Binder design against a nitrile hydratase beta subunit domain-containing protein

Target, a bacterial nitrile hydratase beta subunit domain-containing protein: MDQSTQDELAARINADESHFAGVLPREYVIAWRAYLAGLLEWGVLDVASHTTLVGRLPPVDDDPSVAILLGRDED

Starting minibinder: MSEEEKRNQRIFARIYIRLDGVANMVETGADSEKHKRRRAEIERSIKRMARKLPNDVLESLAATAKEHRRNYGDKLKPFVEALKAQIERNRAAQ

Folding the sequences together gives this model.
Amino acid sequence: MDQSTQDELAARINADESHFAGVLPREYVIAWRAYLAGLLEWGVLDVASHTTLVGRLPPVDDDPSVAILLGRDED
Amino acid sequence: MSEEEKRNQRIFARIYIRLDGVANMVETGADSEKHKRRRAEIERSIKRMARKLPNDVLESLAATAKEHRRNYGDKLKPFVEALKAQIERNRAAQ
């Protein structure tokens, strides 16, 4: 994975956090997690880059991106 | 990359994202009956998807999940054991 891509995504996450005075609202965390998960699924990010980037986000207890990405009972 | 390899990478990512979702649930301390049902659904989904993967991909996924698990203790153990069980089933079928 290109380090400049990872650095740019990290900078965008940081910018969103700064916009919200250091506390990223839940809907933005979910949106970031869904975006990064899609990048992982389709090969833009490798696992290491994905792990680093999602590690910048606060945890959430019910992330709908799991259902979106995997569908329900898909092949 | 072959179409099979692309498909395996997508399934790998789908399992990994489910594991990350469980890790987040553990980190937030979310353990209501709703959360317990969701974790059980995730485990069943991982078992279904793992049947579609060859052992080299399953081994890589189990190693990745183990690295995640160091931060979340035994809550991820059932998912890692499900991956390992599939590896053993595949070896027995050869």

All structures and outcomes here are computed rather than measured, so every statement about binding is a prediction from a modelled interface.

Trial 1. What do A13M and E27D, both in the binder's first helix, do to the starting design? Prediction: the modelled interface is about as good as before. A13 rests against target L40 and E41, and the longer methionine keeps these contacts and reaches target V47. Binder F12, however, loses its own contact with V47. At position 27, the shorter aspartate lies against target P59 as glutamate did. The starting design remains the running best.

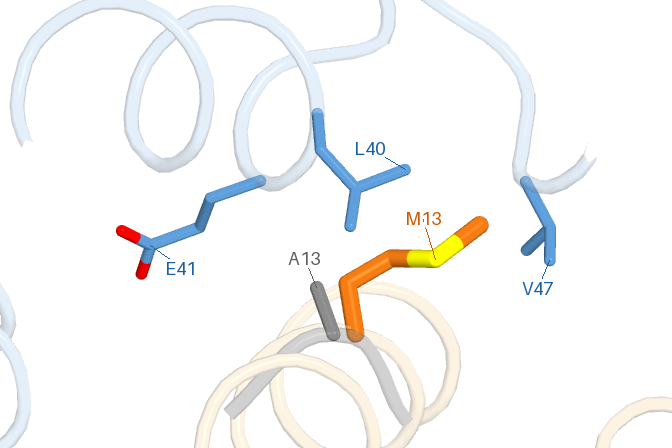
A13M beside target L40, E41 and V47, with the old side chain in gray, the new one in orange and target residues in blue. The close-ups each come from a single predicted structure, whose polar contacts are dashed; the discussion ignores those that don't recur across predictions.

Trial 2. How does G21A, which adds a methyl group to the first helix, affect binding? Prediction: there is no clear change. The glycine only grazes target R33 and V66, and alanine only grazes V66. The methyl group seems to fit without finding much to hold, and the mutation is not kept.

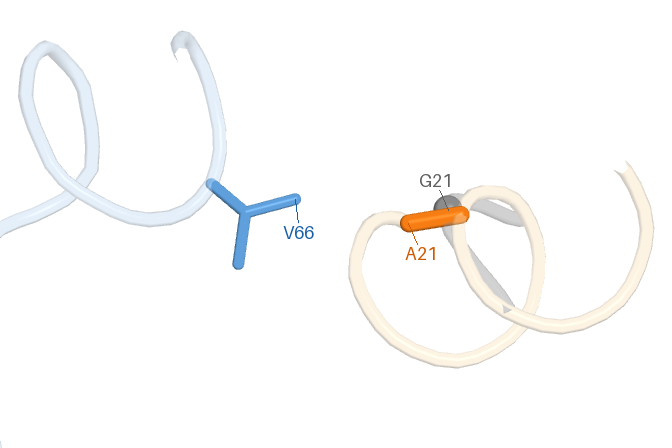
G21A with target V66.

Trial 3. What happens when I17L rearranges a hydrophobic side chain in the first helix? Prediction: the modelled interface improves. Both residues sit against target A37, L40, H50 and L69, a largely nonpolar patch. Elsewhere, binder N24 gains contact with target R33, while binder R38 loses its salt bridge to target D62. These contacts do not readily explain the gain, though leucine, which branches farther from the backbone and favors helices, may fit more comfortably. I17L enters the running best.

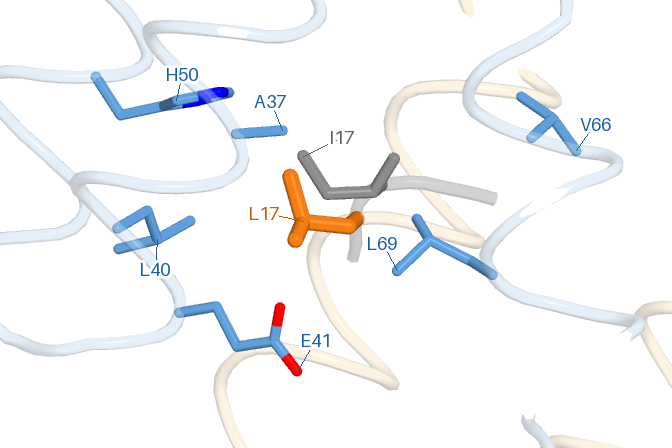
I17L among target A37, L40, E41, H50, V66 and L69.

Trial 4. What follows from R18L at the neighboring position? Prediction: the modelled interaction gets much stronger. In the running best, R18 lies against target L69 and L70, hydrogen-bonds to the L69 backbone and forms a salt bridge with target D73. Leucine gives up the polar bonds but stays against both target leucines, and binder R38 picks up contact with target V66. Covering this greasy surface with a nonpolar side chain is apparently worth more than the arginine's bonds, for which water competes. R18L is carried forward with I17L.

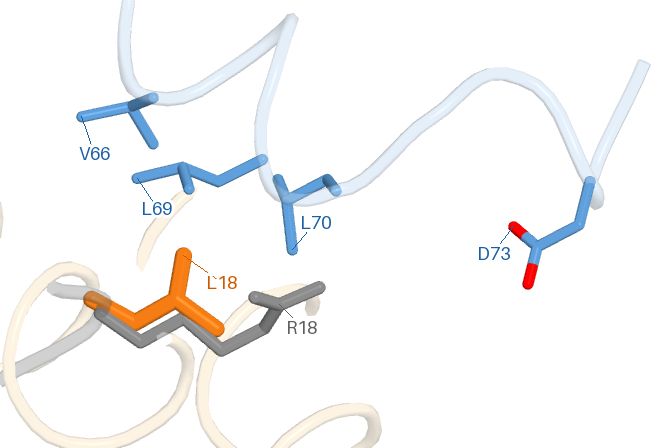
R18L with target V66, L69, L70 and D73.

Trial 5. How does the binder respond to Y16F, which removes a hydroxyl group in the first helix? Prediction: it is about as likely to bind, by the model. Y16 touches target L40, V47 and H50 and hydrogen-bonds to target T51. Phenylalanine holds on to L40 and V47 only, and binder F12 slips off V47. The hydrogen bond appears dispensable, which suggests that the ring does the useful work. The running best keeps tyrosine.

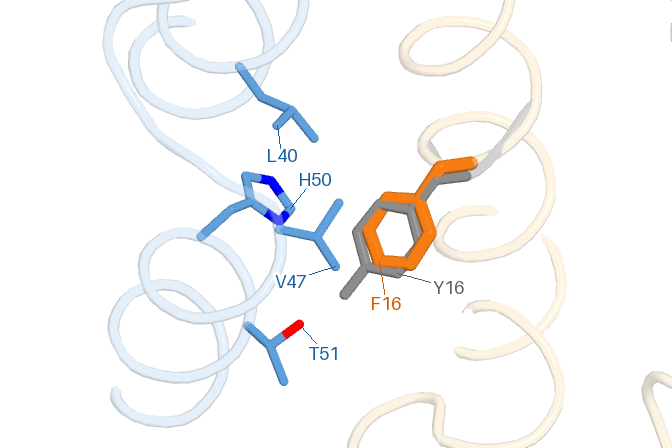
Y16F with target L40, V47, H50 and T51.

Trial 6. What does E33P do in the binder's second helix? Prediction: the modelled interface is essentially unchanged. Neither glutamate nor proline makes a lasting contact with the target. Proline often disrupts helices, but this one lies near the start of its helix, where it is more easily accommodated. The mutation is not adopted.

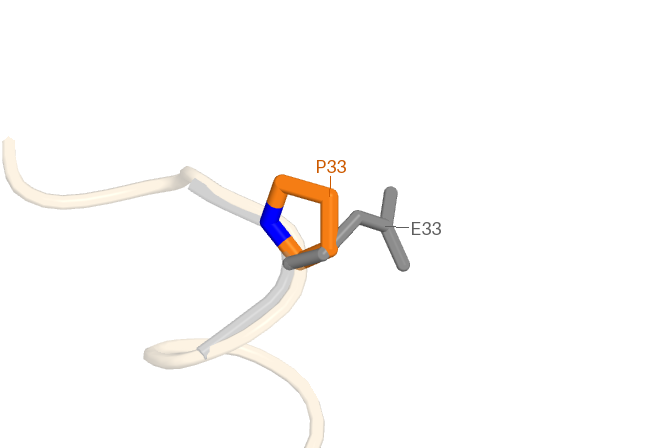
E33P, with no target residue close enough to be drawn.

Trial 7. Does shortening a first-helix amide with Q9N matter? Prediction: there is neither a clear gain nor a clear loss. Q9 just brushes target G43, and asparagine has no consistent partner on the target. So faint a contact probably contributes little. The running best stays as it is.

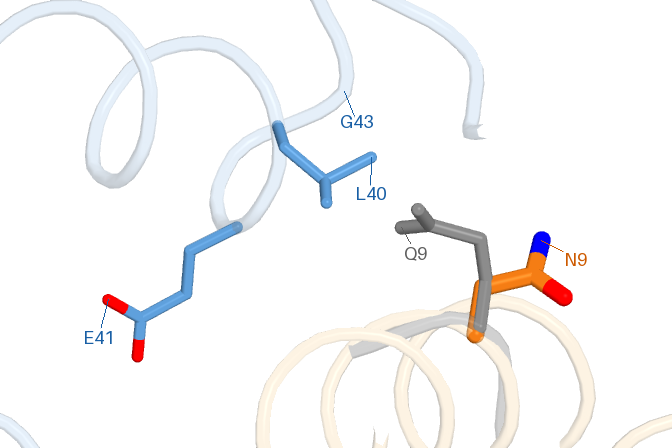
Q9N near target L40, E41 and G43.

Trial 8. What comes of R10H, one position along? Prediction: the modelled interaction holds about level. R10 lies against target W42. Histidine keeps that contact and also touches and hydrogen-bonds to target E41. Binder R14 meanwhile trades its salt bridge with E41 for a hydrogen bond to the target L69 backbone, and binder F12 and I42 lose contact with target V47 and L70, respectively. The gains and losses may simply cancel, and R10 is retained.

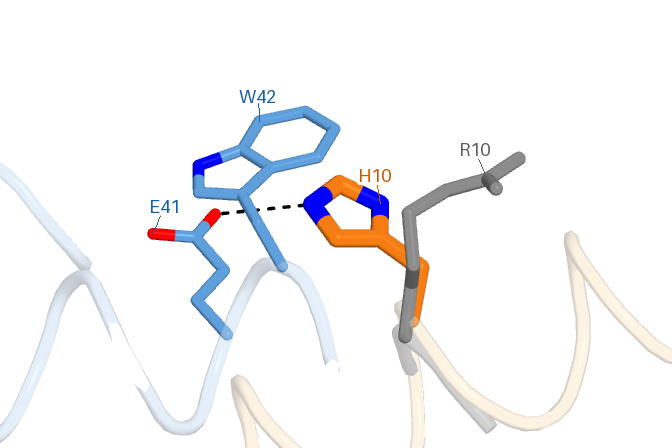
R10H with target E41 and W42.

Trial 9. What is the effect of reversing a charge in the second helix with R38E? Prediction: the modelled interface fares much the same. In the running best, R38 touches target V66 and L70 and has no salt bridge to lose. Glutamate keeps only the V66 contact. Since these partners are nonpolar, the side chain's carbon stem may matter more than its charge. Arginine stays.

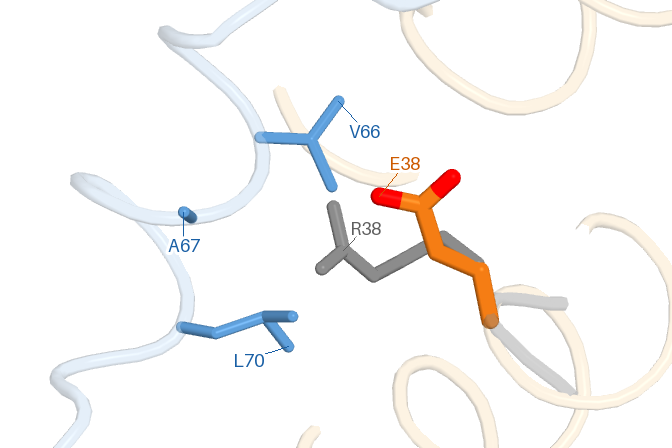
R38E with target V66, A67 and L70.

Trial 10. What happens when D20Q replaces an acid in the first helix with a neutral amide? Prediction: the modelled interaction gets weaker. D20 forms a salt bridge with target R33, whereas glutamine makes only glancing contact with target R33, H50 and V54. Hydrogen bonds from binder N24 to the target V60 backbone and from binder H35 to target D61 also disappear. The charge pair plausibly steadies the binder beside this target loop, and D20 is kept.

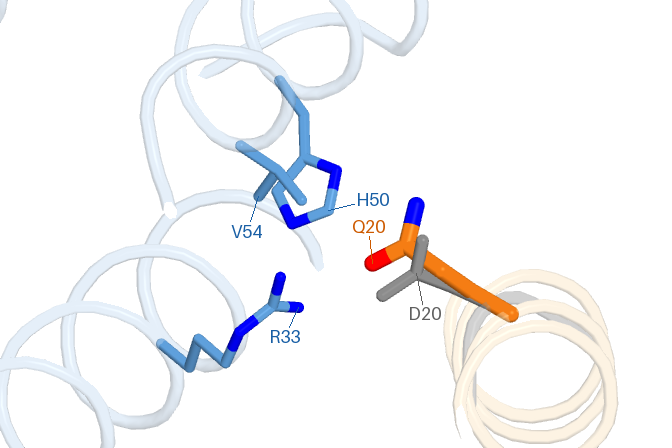
D20Q with target R33, H50 and V54.

Trial 11. How do A13L in the first helix and R44M in the second act together? Prediction: the modelled interface deteriorates sharply. Leucine at 13 keeps alanine's contact with target L40 but not with E41. Binder R14 loses its salt bridge to E41, and binder R10 leaves target W42. Position 44 has no stable target contact before or after. A branched side chain at 13 may wedge this end of the helix away where the flexible methionine did not, but an indirect effect of R44M cannot be excluded. Neither mutation is kept.

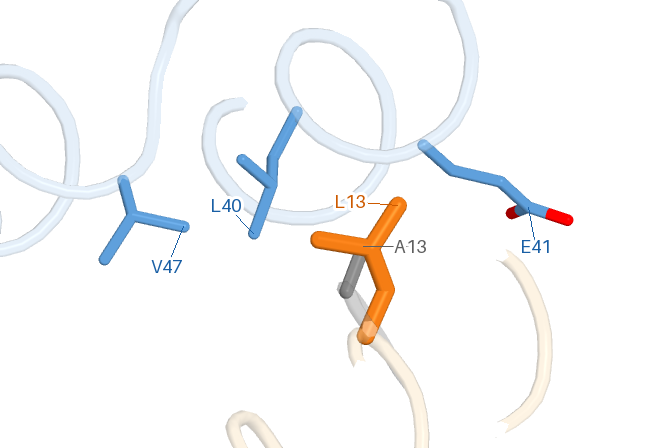
A13L with target L40, E41 and V47.

Trial 12. What does A13G do on its own? Prediction: the binder is less likely to bind, by the model. Alanine's methyl group nestles against target L40 and E41, while glycine scarcely reaches L40. Removing the methyl probably leaves a gap, and glycine also tends to loosen a helix. Alanine remains in the running best.

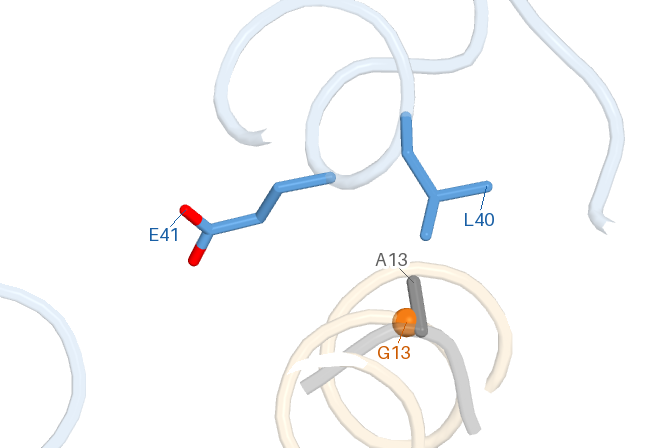
A13G with target L40 and E41.

Trial 13. What results from placing an aromatic ring in the first helix with N24Y? Prediction: a large loss. N24 touches target R33 and P59 and hydrogen-bonds to the target V60 backbone. Tyrosine does all of this and adds packing against V60, but its neighbors suffer: binder D20 loses the R33 salt bridge, and binder E27 and T28 come away from P59. The ring seems to make room for itself at their expense. N24 stays.

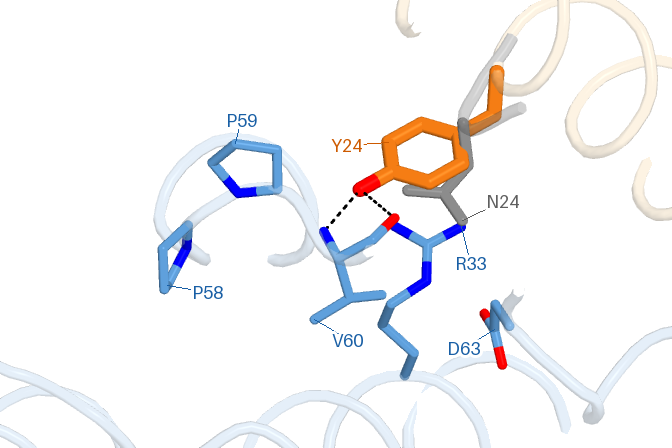
N24Y with target R33, P58, P59, V60 and D63.

Trial 14. How does the design fare with A13S in the first helix and K34Y in the second? Prediction: the modelled interface deteriorates. Serine stays against target L40 and hydrogen-bonds to its backbone, but loses alanine's contact with E41. Tyrosine replaces the salt bridge between K34 and target D62 with a hydrogen bond and packing. The hydrogen bonds from binder N24 and H35 to target V60 and D61 are lost as well. Either mutation could be responsible, and both are dropped.

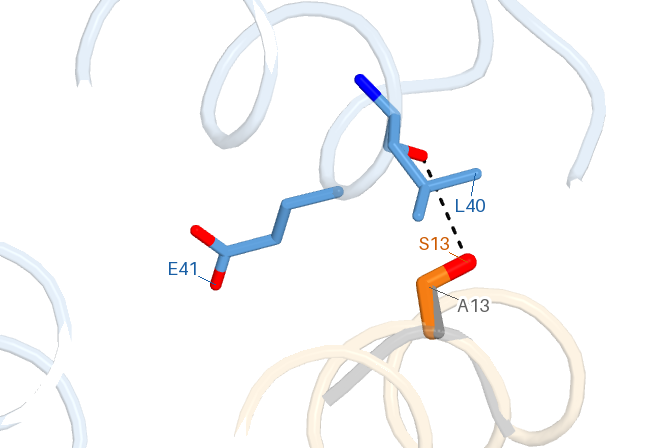
A13S with target L40 and E41.

Trial 15. What does L17F change? Prediction: the modelled interaction gets far weaker. In the running best, L17 touches target A37, L40, E41, H50 and L69. Phenylalanine keeps A37 and L69 but leaves the others for target S65 and V66, and binder L18 loses contact with L69. The site accepts isoleucine and prefers leucine, so the larger, rigid ring is probably the wrong shape for it. Leucine is retained.

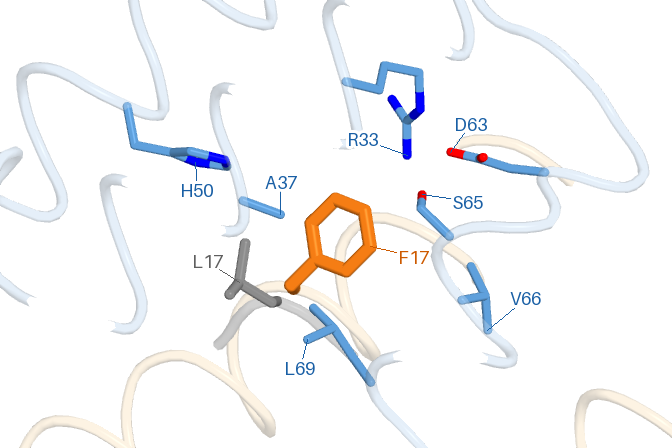
L17F with target residues including A37, H50, S65, V66 and L69.

Trial 16. What happens when Y16F is combined with E27R? Prediction: the binder is more likely to bind, by the model. F16 lacks the hydrogen bond to target T51 but this time keeps tyrosine's contacts with L40, V47 and H50. R27 lies against target P59 as glutamate did. Y16F alone made no clear difference, which points to E27R or to the combination. A positive charge may suit the nearby acidic target residues D61 to D63, although no new salt bridge appears to confirm this. Both mutations join the running best.

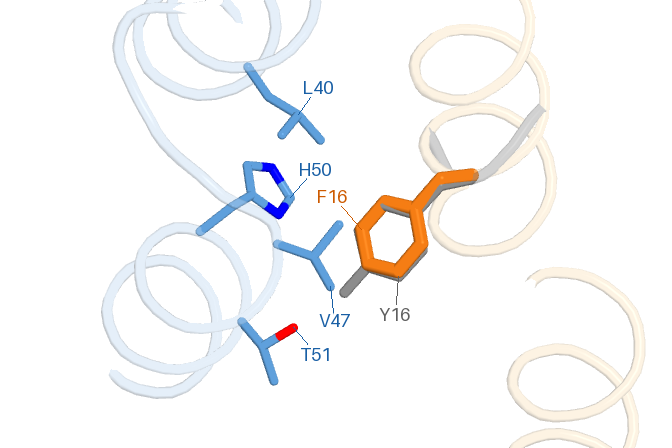
Y16F with target L40, V47, H50 and T51.

Trial 17. What do L18K and R38Y do together? Prediction: a large loss at the modelled interface. Lysine at 18 keeps leucine's contact with target L70 but not with L69. Tyrosine at 38 gives up arginine's contact with L70 and only skims target V66 and A67, while binder I42 loses V66. New contacts from binder S45, R48 and M49 to target D73 do not compensate. Trial 4 makes the return of a charge at 18 a likely cause, but R38Y may contribute. Neither is kept.

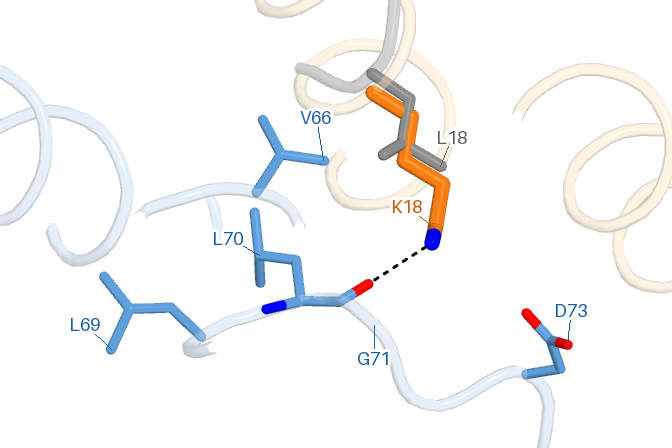
L18K with target V66, L69, L70, G71 and D73.

The best design overall comes from trial 16. It carries Y16F, I17L, R18L and E27R, and its confidently modelled interface is a large predicted gain over the start.

Final design: MSEEEKRNQRIFARIFLLLDGVANMVRTGADSEKHKRRRAEIERSIKRMARKLPNDVLESLAATAKEHRRNYGDKLKPFVEALKAQIERNRAAQ

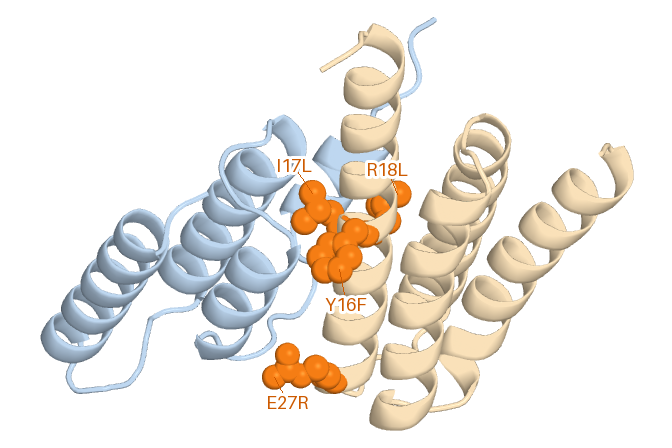
The final complex, with the target in pale blue, the binder in pale orange and side chains that differ from the start as orange spheres.

Against this target, the predictions favor a helix with a well-fitted nonpolar face. Leucine at binder position 17 suits the patch around target A37, L40, H50 and L69, and leucine at 18 covers target L69 and L70. Alanine at 13 sits against target L40 and E41, and no replacement tried does better. Either tyrosine or phenylalanine serves at 16, beside target L40 and V47.

Around this core, the predictions favor aspartate at binder position 20 to pair with target R33, and a compact asparagine at 24 to reach the target V60 backbone. Arginine at 27 is favored in company with F16. Binder K34 and H35 bond to target D62 and D61 in the best design, though neither is tested alone. Binder positions 9, 10, 21, 33 and 38 tolerate the single mutations tried.

The predictions argue against aromatic bulk at binder positions 17 and 24, glycine at 13, loss of the acid at 20 and a positive charge at 18. Leucine or serine at 13 is also suspect, though each appears only alongside another mutation.